# Substitutions in an antibody Fv against the ribonuclease P protein component

The target is the ribonuclease P protein component from Chloroflexota: MRGEQYLTKNKQYEAVYHNGNYQAGKELVFRILPNGLDFSRCGIVVSRNVGKAVVRNKVKRRVREILGKITLHPGFDIVVIARASAAEAKYSEIKKTAEDILLRAGLLAGEYEGSSSKTD

The starting Fv, with heavy (HC) and light (LC) chains each numbered sequentially: VH: QVQLVQSGPEVKKPGASVKVSCKASGYTFDNYDLSWVRQAPGQGLEWLGWIIVEIDKANYAQKFQGRVTMTTDTSTSTASMELRSLRSDDTAVYYCARTTNLKKGKGLQGSHAGLDPWGQGTLVTVSS VL: DIQMTQSPVSLSASVGDRVTITCRASQSIKKYLNWYQQKPGRAPKLLIYYASKLHTGGPSRFSGRGSETEFSLTISSLQPEDFATYYCQQSYTVPPTFGQGTKLEIK

Co-folded model of the target and the binder:
């Protein structure tokens, strides 16, 4: 995620939860809100069902690493929620889920085959 | 098909507590947040707070901090709101309402944070 | 908190009239404004979201417009089932806040 910043304030998270588009997969949920800025901001949260602090921090770090390798379009506030299944999934499975969600949402840039303008 | 069905009316004395429940059906409960809103007789709408079901995180309006607790039980698809230290001016109809985060096809076109649906409401009367 | 002020507080109109209700925010809320319809004894129903988008199943005679601090709800040809109380609500910041309501009565 080039040039993006982190969501750092509770009110930023609350805005995304309140107004964001909901996109879900097996291991991850994305809540995505246009922010009107020329950059994107991300926050990573862990579902109530993931377990204790060591497991939660490990999952959070892994999701951050996966998202760090993805180039996103600017202008979005994004909250990524790791589900309990993320604690037991392979890195490649989580990565595929993230990419599939971002492709459907039209947020992939640079690694995308150039068909993002198509709509149903 | 999407429904929120609330518990029945309550009559309470000042100083007591009340717990209103809200059972969801027709959608995946964990995928949506829930708000609680009240309406005193002949008055407008007042938001009490909301709960992010997926992460079990509640956020309360400042007026109700310390007096309200919002919880969910995902196994029964049920949300609950408890209001403590009741006063006569807490007499109102209490609503649960789902935040609309519906996906509408590809891309980010979808609902922005409207409340839909609403439960039928629960009258709570606080009198001596 | 962001204050939402509706006007008029009440109005009477005839079937077939064009009716407009306004809502003003105390600061910019961009387009994060919703409209609800509430009939006596009933829960509110979402009618318009994101200032101008008609909620699924809503009648096309309802339209919303506005941005920043000034918003309106218009009914192009009033029907008997439209008399109700209408509320605007900002969803830009927490806490979400409602206007005081506009009661629409049929003459």
């Amino acid at each position: 995620m080039r040039g993006e910043q982190y969501l750092t304030k509770n009110k930023q998270y609350e805005a995304v939860y309140h107004n964001g588009n909901y996109q879900a997969g097996k291991e991850l949920v994305f809540r995505i809100l246009p922010n009107g800025l020329d950059f994107s901001r991300c926050g990573i949260v862990v579902s109530r069902n993931v377990g204790k602090a060591v497991v939660r921090n490990k999952v959070k770090r892994r999701v951050r690493e996966i998202l760090g390798k993805i180039t996103l379009h600017p202008g979005f506030d994004i909250v990524v929620i790791a589900r309990a299944s993320a604690a037991e999934a392979k890195y490649s499975e989580i990565k595929k889920t993230a990419e599939d969600i971002l492709l459907r949402a039209g947020l992939l840039a640079g690694e995308y085959e150039g068909s993002s303008s198509k709509t149903d | 098909q999407v429904q929120l069905v609330q518990s029945g009316p309550e009559v309470k004395k000042p100083g007591a507590s009340v717990k209103v429940s809200c059972k969801a059906s027709g959608y995946t409960f964990d995928n949506y947040d829930l708000s609680w809103v009240r309406q005193a007789p002949g008055q407008g709408l007042e938001w009490l707070g909301w709960i992010i079901v997926e992460i079990d995180k509640a956020n309360y309006a400042q007026k109700f901090q310390g007096r309200v607790t919002m919880t969910t039980d995902t196994s029964t698809s049920t949300a609950s709101m408890e209001l403590r230290s009741l006063r006569s001016d807490d007499t109102a109809v209490y609503y649960c309402a789902r935040t609309t985060n519906l996906k509408k096809g590809k891309g980010l076109q979808g609902s922005h944070a409207g409340l839909d649906p609403w439960g039928q409401g629960t009258l709570v009367t606080v009198s001596s | 908190d962001i204050q939402m002020t509706q006007s008029p507080v009440s109005l009477s109109a005839s079937v077939g009239d064009r009716v407009t209700i306004t809502c003003r925010a105390s600061q910019s809320i961009k387009k994060y404004l919703n409209w609800y319809q509430q009939k006596p004894g009933r829960a509110p129903k979402l009618l318009i979201y994101y200032a101008s988008k008609l909620h699924t199943g809503g009648p096309s005679r309802f339209s919303g417009r506005g941005s920043e601090t000034e918003f309106s709800l218009t009914i192009s040809s009033l029907q008997p089932e439209d008399f109700a109380t209408y509320y605007c609500q900002q969803s830009y910041t927490v806490p979400p806040t409602f206007g005081q309501g506009t009661k629409l009565e049929i003459k």

All structures and changes in binding described here come from computation, not experiment.

## HC I55P and LC Y32N

HC I55, in CDR-H2, rests against target Y17 and I81, while LC Y32, in CDR-L1, makes no lasting contact. Replacing them with proline and asparagine is predicted to be strongly deleterious, and the starting Fv remains the baseline. No reliable pose emerges. Proline may distort the loop, although the two effects cannot be separated.

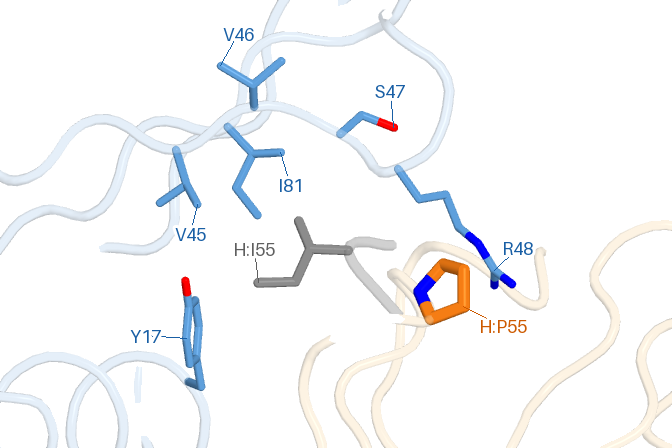
HC I55P overlaid on the earlier pose, with the old side chain gray, the new one orange and target residues, including Y17 and I81, blue. Only one of the repeated predictions is pictured each time, with dashes for its possible hydrogen bonds; a bond that most other predictions lack is treated as absent in the text.

## HC N59Y

Tyrosine replaces HC N59, a CDR-H2 residue that only grazes target E14. Computed binding goes up sharply, and this design becomes the baseline. The ring lies against target E14 and Y17, probably covering surface that asparagine cannot reach.

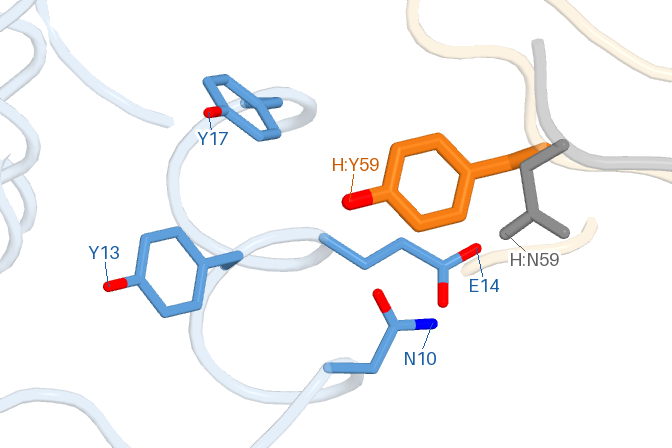
HC N59Y beside target N10, Y13, E14 and Y17.

## HC N31Q

In CDR-H1, HC N31 hydrogen-bonds to target R83. Lengthening it to glutamine is predicted to be neutral and is not retained. Glutamine merely brushes target Y22 and R83, and HC E54 loses a hydrogen bond to target S47. New packing between HC I55 and target V45 may compensate.

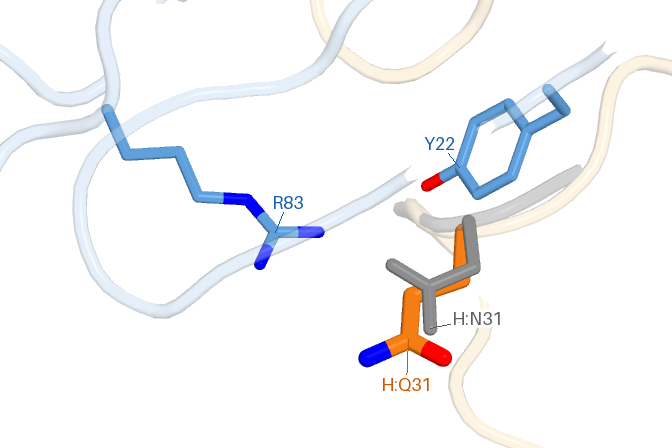
HC N31Q with target Y22 and R83.

## HC L102M and HC K103N

These CDR-H3 substitutions replace a leucine that packs against target Y22 and a lysine that skims it. Computed binding hardly moves, so the baseline stands. Methionine lightly touches target N21 and asparagine packs against it, suggesting an even exchange of contacts.

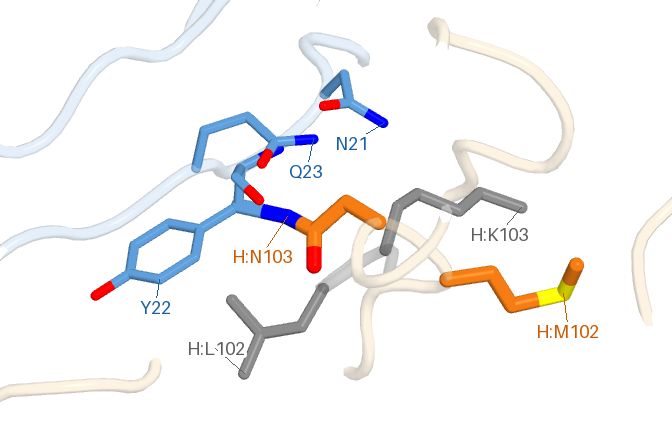
HC L102M and K103N near target N21, Y22 and Q23.

## HC I52L

HC I52, which meets target Y17 from CDR-H2, becomes its isomer leucine. The substitution is predicted to be deleterious and is dropped. Leucine meets the same tyrosine, so the contacts do not explain the loss.

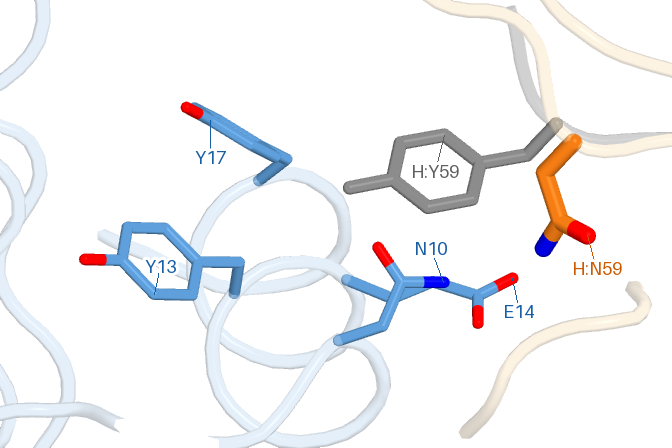
HC Y59N, from the separate design combining it with HC V53Y, overlaid on the earlier pose.



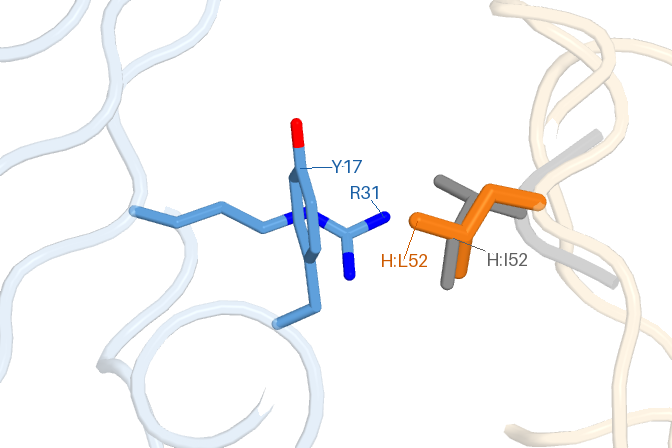
HC I52L with target Y17 and R31.

## HC V53Y and HC Y59N

This design, made just before HC I52L on the same baseline, enlarges HC V53, whose backbone hydrogen-bonds to target R48, and removes the tyrosine lying against target E14 and Y17. Computed binding goes down steeply, and neither substitution is kept. No dependable pose is found. Reversion alone would restore the starting Fv, which has a defined interface, so the bulk of HC Y53 probably contributes.

## HC K106G and HC H112N

Within CDR-H3, glycine replaces a lysine that grazes target R104, and asparagine replaces a histidine with no stable contact. The pair is predicted to be beneficial and enters the baseline. Glycine has no persistent partner, and asparagine only brushes target N19. However, HC A113 now packs against target H18, and the backbones of HC A113 and LC S91 hydrogen-bond to target N19, although HC L108 leaves target I32. The gain plausibly comes from the loop resettling.

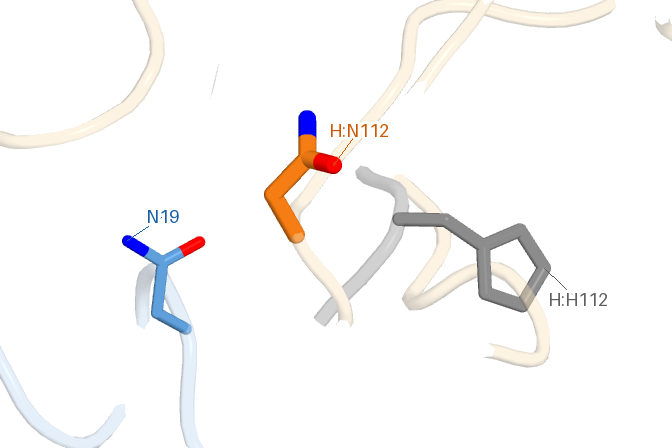
HC H112N beside target N19.

## HC Y59F and LC V94S

In this baseline, HC Y59 hydrogen-bonds to target N10 as well as covering E14 and Y17, and LC V94, in CDR-L3, lies against target E14 and H18. With phenylalanine and serine in their places, computed binding goes down and the design is discarded. Phenylalanine preserves the packing but lacks the bonding hydroxyl, while serine retains only target H18. The recently gained HC A113 and LC S91 contacts also vanish. Either substitution could be responsible.

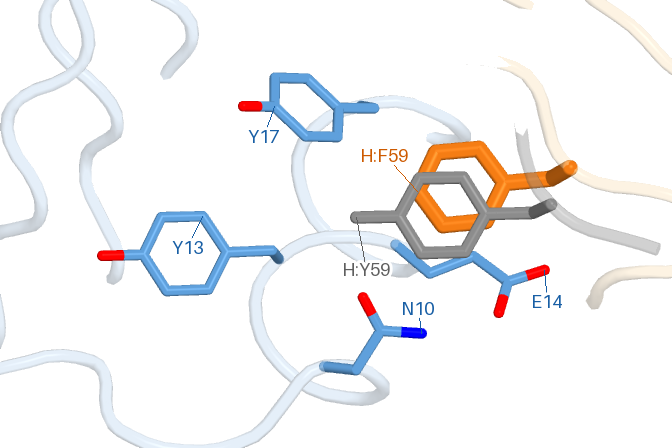
HC Y59F with target N10, Y13, E14 and Y17.

## HC D33E and HC N112D

HC D33, in CDR-H1, forms a salt bridge with target R31, and HC N112 lightly touches target N19. Lengthening the first and making the second acidic is predicted to be highly deleterious, leaving the baseline unchanged. The complex cannot be placed with confidence. Glutamate may overreach the salt bridge, or the added charge may unsettle CDR-H3.

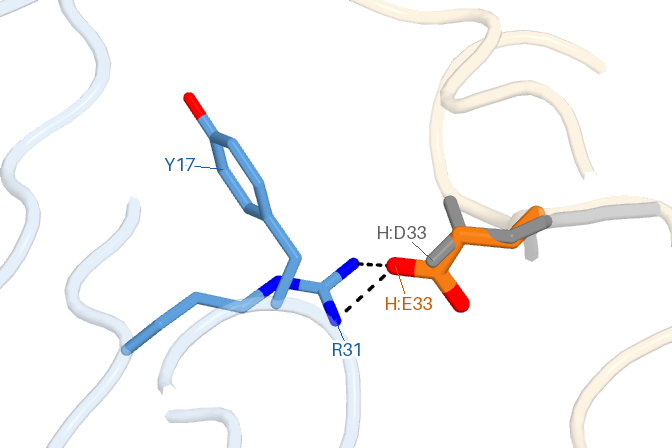
HC D33E with target Y17 and R31.

## HC Y59H and HC N112D

Histidine replaces the tyrosine contacting target N10, E14 and Y17, and aspartate again replaces the asparagine near target N19. Computed binding falls far below the baseline, which is retained. Histidine packs against and hydrogen-bonds to target E14 but abandons N10 and Y17. Aspartate still grazes target N19, whose bond to HC A113 disappears. Both the smaller ring and the new charge are plausible causes.

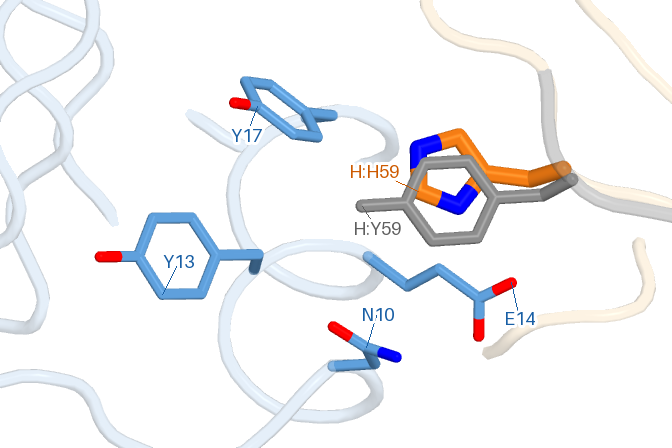
HC Y59H beside target N10, Y13, E14 and Y17.

## HC L108F

Phenylalanine replaces HC L108, a CDR-H3 residue nestled against target F76, A105 and L107. The predicted effect is strongly deleterious, so leucine stays. The ring keeps these partners and adds target I32 and P34, but HC A113 loses target H18 and N19, and HC Y59 loses its bond to target N10. Accommodating the larger group may displace other parts of the interface.

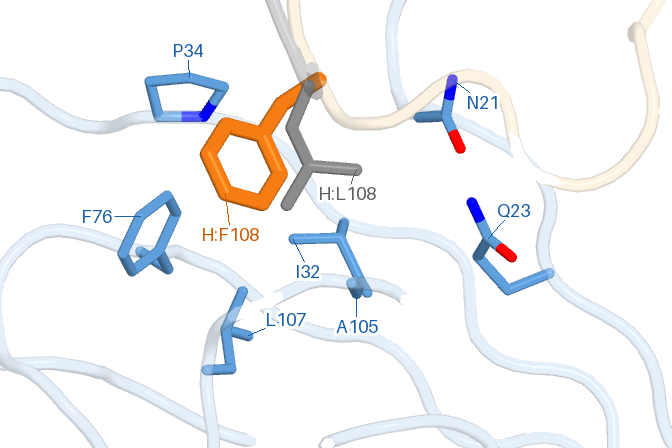
HC L108F among target I32, P34, F76, A105 and L107.

## HC V53W and HC I55D

Tryptophan replaces the CDR-H2 valine whose backbone bonds to target R48, and aspartate replaces the isoleucine against target Y17 and I81. Computed binding drops severely, and neither is carried forward. No trustworthy pose results. Burying a charge against nonpolar surface is probably costly, and tryptophan may crowd the loop.

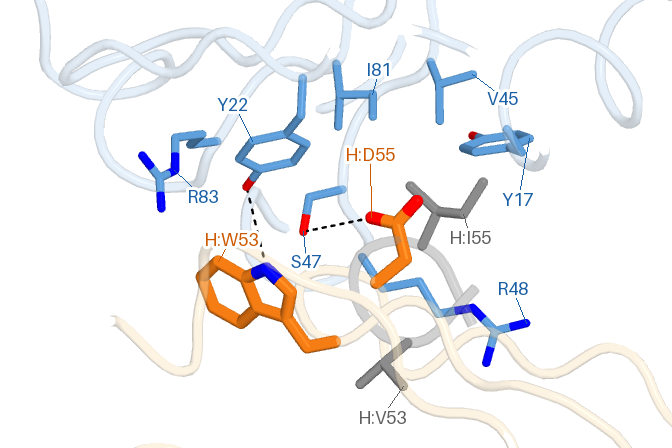
HC V53W and I55D near target Y17, V45, R48 and I81.

## HC N101M and HC S111F

In CDR-H3, HC N101 skims target H18, N19, G20 and Y22, while HC S111 skims target N19. Making both larger and hydrophobic is predicted to be deleterious, and the baseline holds. Methionine packs against target Y22, but phenylalanine makes only glancing contacts. HC N31 loses a hydrogen bond to target Y22, and HC A113 loses target H18 and N19, which may outweigh the new packing.

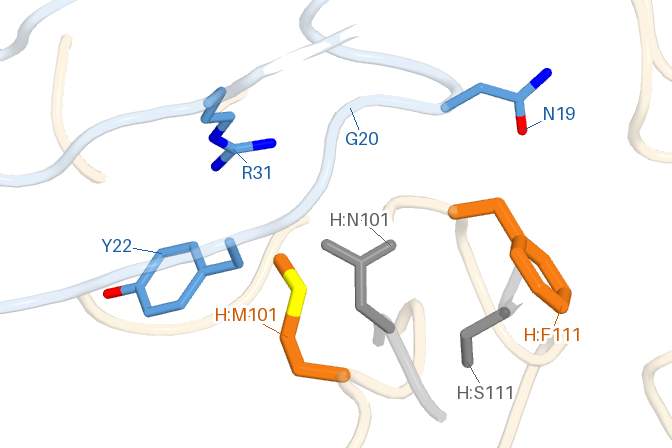
HC N101M and S111F near target N19, G20, Y22 and R31, with the old binder overlaid on the new pose.

## HC N101R and HC G110Q

The same loosely engaged asparagine becomes arginine, and HC G110, which has no steady partner, becomes glutamine. Computed binding goes up, establishing a new baseline. Arginine packs against target Y22 despite the nearby positive charge of target R31, and glutamine reaches target N19 and L33. HC L108 regains target I32 and the HC Q109 backbone bonds to target N21, while HC Y59 and A113 lose their hydrogen bonds. Broader CDR-H3 contact probably explains the gain, though neither substitution can be credited alone.

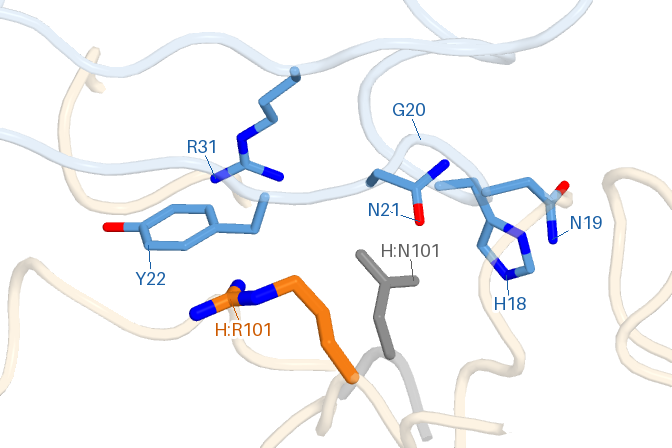
HC N101R with target H18 through Y22 and R31.

## HC R101E

Glutamate reverses the charge of HC R101, which lies against target Y22 and near target R31. This is predicted to be severely deleterious, and arginine is kept. Instead of pairing with target R31, glutamate makes no stable contact, and HC Q110 loses target N19. Arginine's reach and packing apparently matter more than relieving the repulsion.

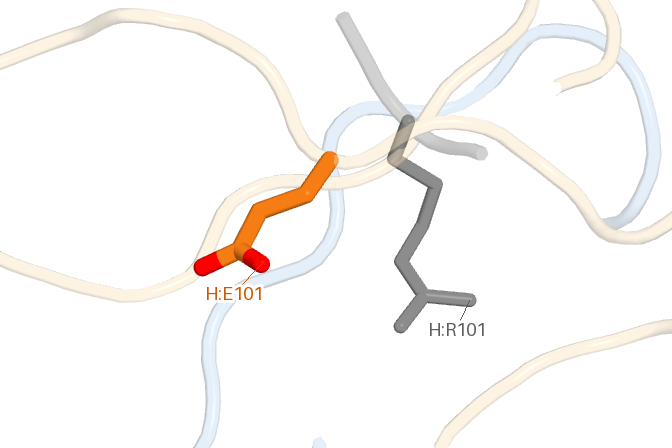
HC R101E, with the old binder overlaid on the new pose and no target residue close enough to draw.

## HC L108M and LC S91I

Methionine replaces HC L108, which contacts target N21, I32, F76, A105 and L107, and isoleucine replaces LC S91, whose CDR-L3 backbone bonds to target N19. Computed binding is essentially unchanged, and the pair is not adopted. Isoleucine preserves the backbone bond, whereas methionine packs only against target N21 and A105. New hydrogen bonds from HC K104 to target N21, and from HC G106 to target Q23 and R104, may offset the loss.

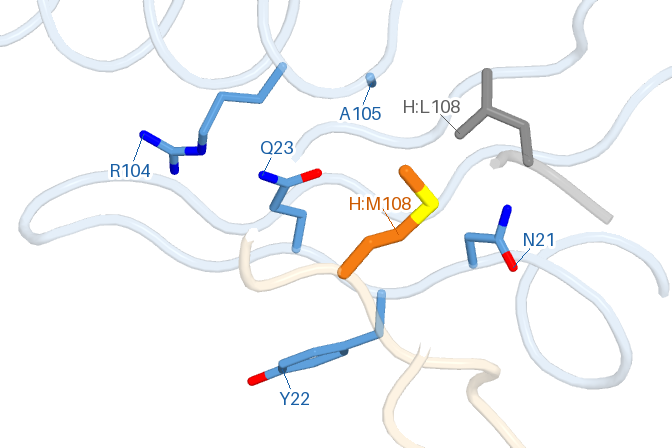
HC L108M near target N21, Q23, R104 and A105, with the old binder overlaid on the new pose.

## HC N59Y, N101R, K106G, G110Q and H112N together

The best design carries these substitutions and is predicted to bind far better than the starting Fv, with a confidently modelled interface: VH: QVQLVQSGPEVKKPGASVKVSCKASGYTFDNYDLSWVRQAPGQGLEWLGWIIVEIDKAYYAQKFQGRVTMTTDTSTSTASMELRSLRSDDTAVYYCARTTRLKKGGGLQQSNAGLDPWGQGTLVTVSS VL: DIQMTQSPVSLSASVGDRVTITCRASQSIKKYLNWYQQKPGRAPKLLIYYASKLHTGGPSRFSGRGSETEFSLTISSLQPEDFATYYCQQSYTVPPTFGQGTKLEIK

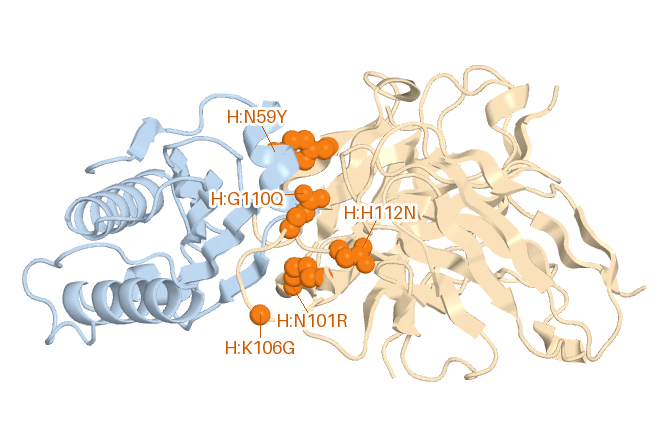
The final complex, with the target pale blue, the binder pale orange and substituted side chains as orange spheres.

The predictions favor close hydrophobic and aromatic packing around target Y17, supplied by HC W50, I52, I55 and Y59, with LC V94 against target E14 and H18. Acidic HC D33, E54 and D56 pair with target R31, R83 and R48, respectively. In CDR-H3, they favor leucine at HC 108 against target I32, F76, A105 and L107, the long side chains of HC R101 and Q110 against target Y22, N19 and L33, and the pairing of HC G106 with N112.

They disfavor leucine at HC 52, glutamate at HC 101 and phenylalanine at HC 108. Less certainly, because these come from paired substitutions, they argue against aromatics at HC 53, proline or aspartate at HC 55, glutamate at HC 33, aspartate at HC 112 and replacing HC Y59.